# Minibinder mutations against a Gluconobacter N-acetyltransferase domain

The target was the N-acetyltransferase domain-containing protein from Gluconobacter wancherniae.

Target sequence: MGKKKAPDYSITDIRLEDCLPIRQRVLGPTLTQDECRVPHDETACHLGGYLNSDLIACVSLFRLDADTVQLRKFAVLPEFQGHGLGSLIIQSTFERCREQGFSLMTLDARVTATRFYDKHGMTPVGDIFFKGTIKHIRMIKPL

Starting minibinder: MLTPKEQFEKLVAQYWEASFEFAKNFGPEEFSEMDDFFMKKVEEHEKKNPGIDLDDYYIFEINL

A model of the two together, with the target as the first chain:
């Protein structure tokens, strides 16, 4: 039986400018918000996670071709991590992209993150590579 | 006195702080060693606290 008063998490489209403070705070605290922009942000789909009226998470979706979408810049504010919100967001993102007609999702995961994506049905492809000093592996999921 | 959850949150905060420092000041071998150390600590924490999903704390990108 569910709780009588549960937090109201929701996931909705947001604007790029809504993502930037969260990207800065979680992913790049030494950068300005403008420096947290990435190529093609202006045409990407950005999703936000809300707790009631507070925006606490974001993720961005970049079309690579007619069938393939890339997930980047997934972030949950530190005080809201560890409560399953990341899992909720990733599952909602898969469903959103499936509804939009994509058949394949890809992302570049840090090697320490592969366990999370694996349990959500993503599998590694190709070799380990570096972005700067940080080991990554590409992961994919049929949608 | 820290709960198991609070202990892990402290470990994660230390890992993030170190990650930005290592990405800035060290090479890929040193960063990889730090990642290995962190994952060893995650595994140790999971053994002591089975059934806890800890991945939701640390899986995000690092922007440089």
């Amino acid at each position: 039986m569910g709780k009588k008063k549960a937090p109201d998490y929701s996931i909705t489209d947001i604007r790029l400018e809504d993502c930037l403070p969260i990207r800065q705070r979680v992913l790049g605290p030494t950068l300005t918000q403008d420096e947290c922009r990435v190529p093609h942000d202006e045409t990407a789909c950005h999703l936000g996670g809300y707790l009631n009226s507070d925006l606490i998470a974001c993720v961005s979706l970049f079309r690579l071709d007619a069938d393939t979408v890339q997930l980047r810049k997934f972030a949950v504010l530190p005080e809201f991590q560890g409560h399953g919100l990341g899992s909720l967001i990733i599952q909602s993102t898969f469903e959103r992209c499936r509804e939009q007609g994509f058949s394949l999702m890809t992302l570049d995961a840090r090697v320490t993150a592969t366990r999370f994506y694996d349990k959500h049905g993503m599998t590694p492809v190709g070799d380990i590579f570096f972005k700067g000093t940080i080991k990554h592996i590409r992961m994919i999921k049929p949608l | 006195m820290l709960t198991p959850k609070e202990q892990f949150e402290k470990l994660v905060a230390q890992y993030w702080e170190a990650s930005f420092e290592f990405a800035k000041n060290f090479g890929p071998e040193e960063f990889s060693e730090m990642d290995d150390f962190f994952m060893k600590k995650v595994e140790e924490h999971e053994k002591k606290n089975p059934g806890i999903d800890l991945d939701d704390y640390y899986i995000f990108e690092i922007n440089l």

All structures were computed, and every statement about binding is a prediction from a modeled interface, not a measurement.

## W16->K

W16->K, in the binder's first helix, reduced predicted binding relative to the starting design, the initial reference. The tryptophan had only grazed target V26 and R110, whereas the lysine hydrogen-bonded to target Q81. Binder D56, I59 and F60 each lost a contact, however, which may have outweighed the gains.

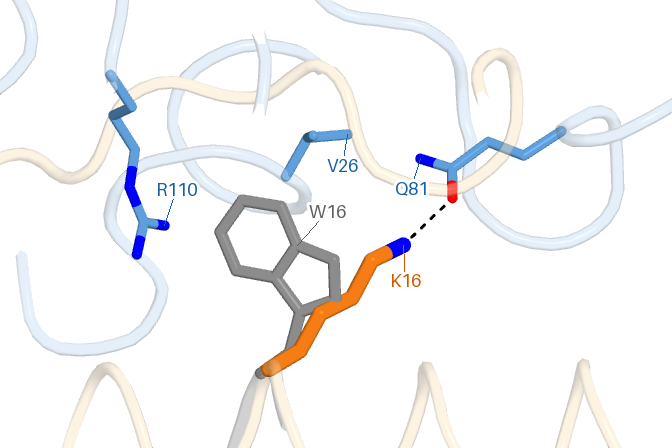
W16->K beside target V26, Q81 and R110, with the old side chain gray, the new one orange and target residues blue. These views use one predicted model apiece and draw its polar contacts as dashes; the text goes by what most predictions agree on, which may be fewer bonds.

## F31->L/D35->R

The second-helix pair F31->L/D35->R was expected to hurt badly. Binder F31 had rested on target T133 and I134, and D35 on T112; the variant could not be placed reliably. Losing the aromatic ring or bringing a positive charge toward target R110 could each have been responsible.

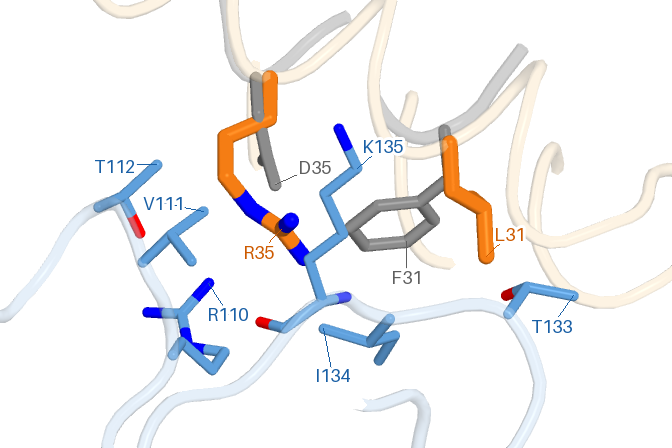
F31->L/D35->R laid onto the earlier pose, near target R110, T112, T133 and I134.

## F26->I/F60->M

With F26->I/F60->M, the model made binding far less likely and found no dependable complex. Binder F26 had merely brushed target T133, but F60, in the C-terminal loop, had lain against target V26, F74, A75, V76 and Q81. Trading that rigid ring for flexible methionine seemed the likelier cause, though it was not tested alone.

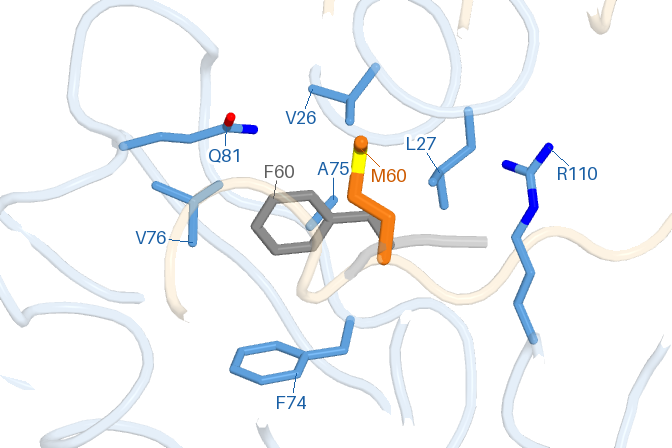
F60->M among target V26, F74, A75, V76 and Q81.

## F20->M/F60->Y

Predicted binding fell sharply for F20->M/F60->Y, leaving no trustworthy pose. Binder F20, in the first helix, had covered target L27 and P29. Methionine may have fitted that patch poorly, or the tyrosine hydroxyl may have been unwelcome in the largely nonpolar surroundings of position 60.

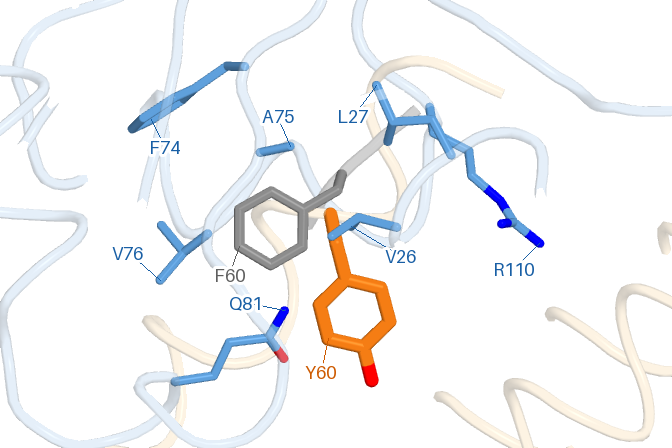
F60->Y with target V26, F74, V76 and Q81.

## F31->M/E46->I

F31->M/E46->I was also much less likely to bind, by the model. It removed both the ring against target T133 and I134 and the carboxylate that had paired with target R115. With no reliable structure to inspect, the two losses could not be weighed.

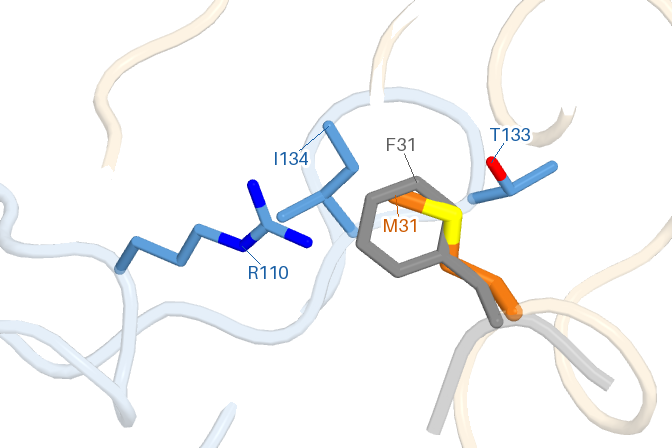
F31->M near target R110, T133 and I134.

## M39->V/D55->E

A large drop in predicted binding followed M39->V/D55->E, and the pose became uncertain. Binder M39, in the second helix, had touched target T112 and R115, while loop residue D55 had formed salt bridges with R115 and K119. Both mutations kept the side chain's general chemistry, so reach or shape probably mattered.

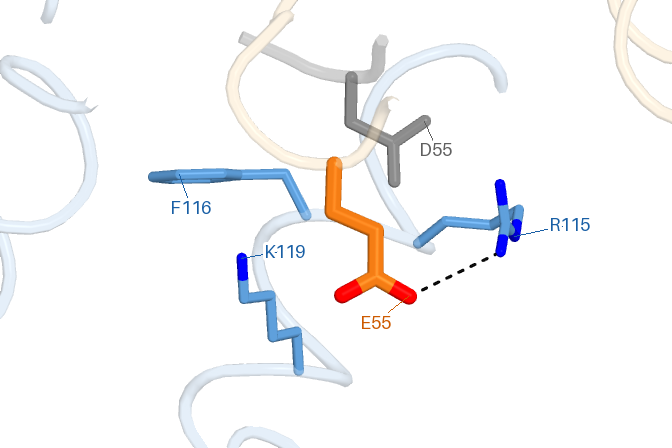
D55->E facing target R115, F116 and K119.

## F31->Y/L54->F

F31->Y/L54->F improved predicted binding and became the reference. Binder Y31 kept the contact with target I134 and hydrogen-bonded to R110. In the loop, L54 had made no lasting contact, and F54 only skimmed target R115, but neighboring D53 gained a salt bridge to that arginine. Binder W16 settled against R110, while Y15, S32 and D35 lost contacts. This variant alone could not apportion the credit.

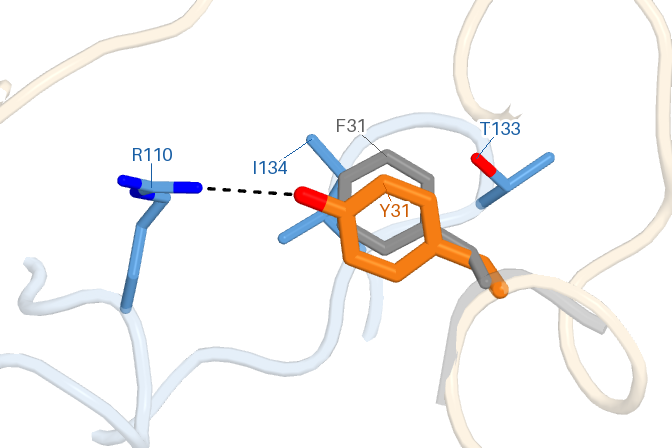
F31->Y alongside target R110, T133 and I134.

## F20->P/N63->D

Against the new reference, F20->P/N63->D was expected to hurt severely, and no convincing complex emerged. Binder F20 had packed on target L27 and P29, and N63, near the C-terminus, had hydrogen-bonded to K73 and the backbone of L27. Proline would both remove the ring and strain the first helix, making it the stronger suspect.

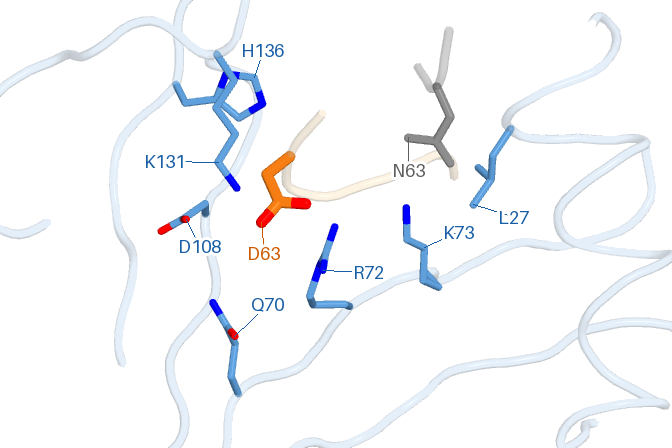
N63->D laid onto the earlier pose, near target L27, R72 and K73.

## F20->A/E61->W

The model rated F20->A/E61->W far less likely to bind. Alanine no longer reached target L27 and P29. Binder E61 had formed salt bridges with target R72 and K73, whereas tryptophan made only glancing contact with F74, and the binder shifted. Losing a hydrophobic anchor and a charged one together plausibly explained the result.

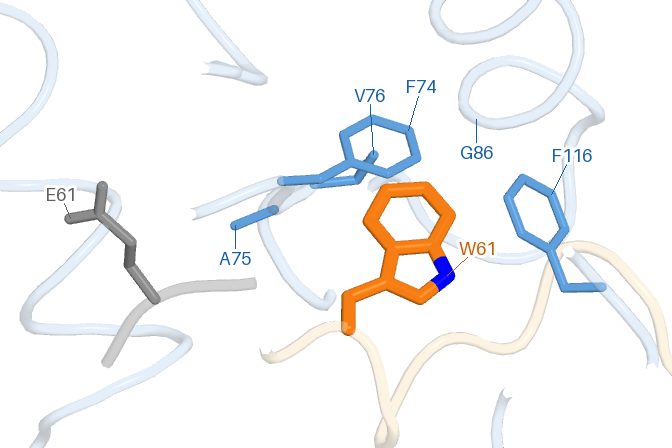
E61->W near target F74, A75 and V76, with the old binder laid onto the new pose.

## D56->K

On its own, the loop mutation D56->K greatly reduced predicted binding. In the reference, binder D56 had sat against target G82, with a hydrogen bond between their backbones; the variant had no well-defined pose. Glycine-rich loops often offer backbone amides to an anion, so a long, positive side chain was probably a poor match.

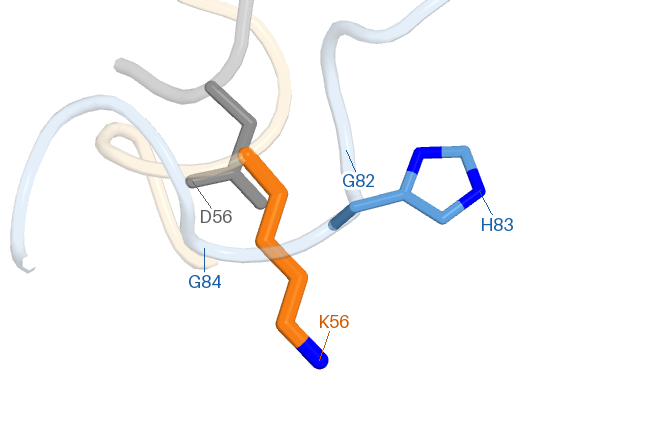
D56->K at target G82, H83 and G84.

## F20->D/G27->P

F20->D/G27->P was predicted to do heavy damage and yielded no credible placement. Aspartate put a charge where the binder's ring had met nonpolar target L27 and P29. Binder G27 had scarcely contacted target T133, but proline there could also have distorted the turn between the helices.

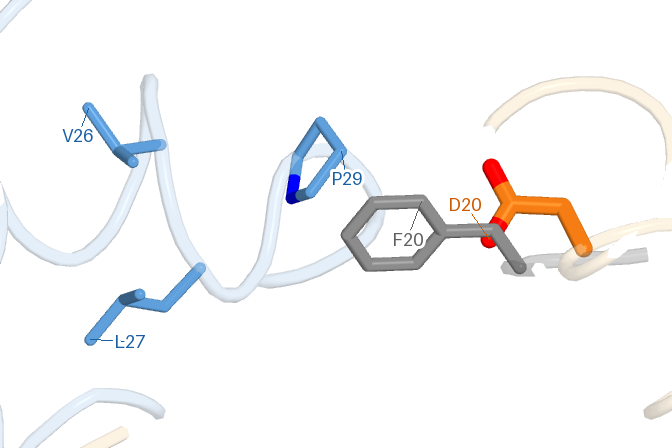
F20->D laid onto the earlier pose, beside target V26, L27 and P29.

## Y31->F

Reverting with Y31->F left predicted binding essentially unchanged, so the reference kept its tyrosine. The ring still lay on target I134, and although its hydrogen bond to R110 disappeared, binder D35 formed a salt bridge with that arginine. The hydroxyl thus looked dispensable, pointing to F54 as the likelier source of the earlier gain.

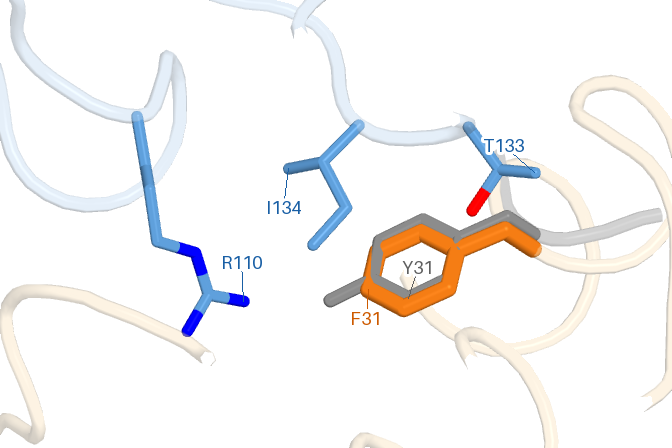
Y31->F next to target R110, T133 and I134.

## A23->P/F54->L

Binding became much less likely in the model with A23->P/F54->L. Binder A23 had touched target I134 and F54 had grazed R115; neither replacement held a contact. The pose moved, and the salt bridge from binder D53 to target R115 was lost. That fitted a supporting role for F54, but a proline in the first helix could have been disruptive by itself.

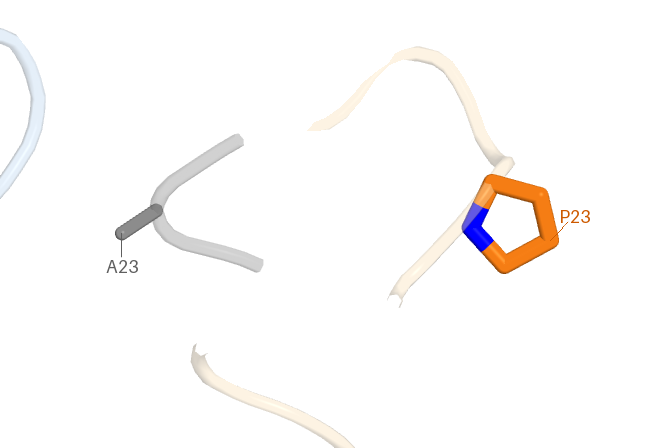
A23->P with the old binder laid onto the new pose and no target residue close enough to draw.

## Y58->Q

The loop mutation Y58->Q was expected to help and was carried forward into the reference. Tyrosine had packed against target R110, T112 and A113 and hydrogen-bonded to each. Glutamine bonded to R110 and the backbone of T112 and still touched A113. Elsewhere, binder Y31 lost its bond to R110, and E61 its salt bridge to R72. The contacts did not explain the gain, though a slimmer polar side chain may have fitted more easily.

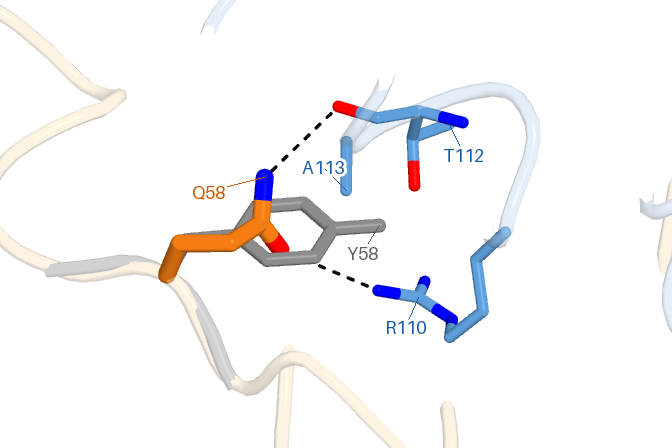
Y58->Q against target R110, T112 and A113.

## Y15->L

Y15->L made no appreciable difference to predicted binding and was not kept. This first-helix tyrosine had by then only brushed target R110 and T112, and leucine made no persistent contact, suggesting that the position had become peripheral.

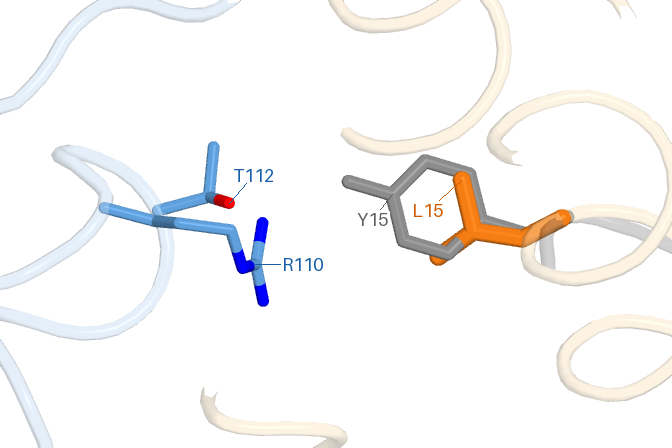
Y15->L near target R110 and T112.

## N63->D

With N63->D alone, predicted binding stayed about level, and the reference stood. Aspartate preserved the packing and backbone bond with target L27 and turned the hydrogen bond with K73 into a salt bridge, while binder E61 regained R72. The cost of desolvating another charge may have offset these pairings. This tolerance further implicated the proline in F20->P/N63->D.

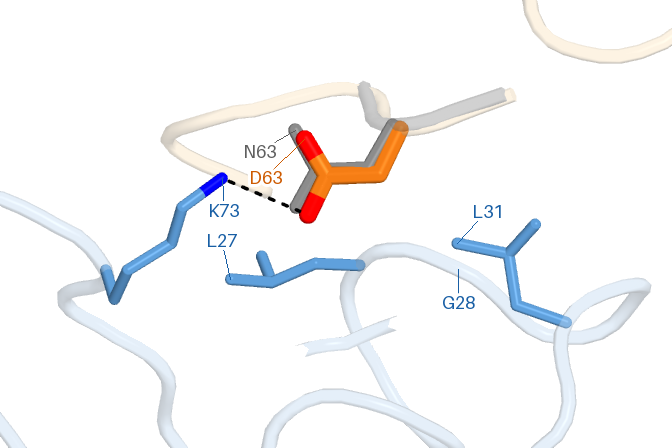
N63->D with target L27, G28, L31 and K73.

## The resulting design

The best design carried F31->Y/L54->F/Y58->Q. It was far more likely to bind than the starting design, by the model, and its interface was predicted with confidence.

Final sequence: MLTPKEQFEKLVAQYWEASFEFAKNFGPEEYSEMDDFFMKKVEEHEKKNPGIDFDDYQIFEINL

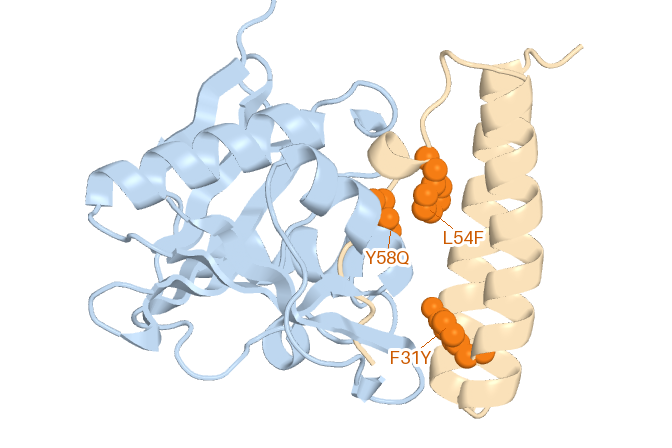
The whole final complex, with the target pale blue, the binder pale orange and side chains that differ from the start as orange spheres.

## What the predictions favored

The binder's C-terminal loop carried most of the interface. Its hydrophobic side chains ended with I59 on target V26, F60 on F74, F116 and Y117, and I62 on R110 and I134. Acidic residues matched the target's basic ones: binder E46, D53 and D55 at R115, the latter two also at K119, and E61 at K73. The predictions favored aspartate over lysine at binder position 56, beside target G82, and glutamine over tyrosine at 58. Either asparagine or aspartate served at 63, and phenylalanine at 54 probably helped indirectly.

From the helices, the predictions favored aromatic rings: binder W16 against target R110, F20 on L27 and P29, and phenylalanine or tyrosine at 31 on I134. They argued against lysine at 16 or 56. Prolines in or just after the first helix, replacement of F20, F60, D55 or E61, and loss of the ring at 31 also accompanied large predicted losses, but those warnings were less certain because each came from paired mutations.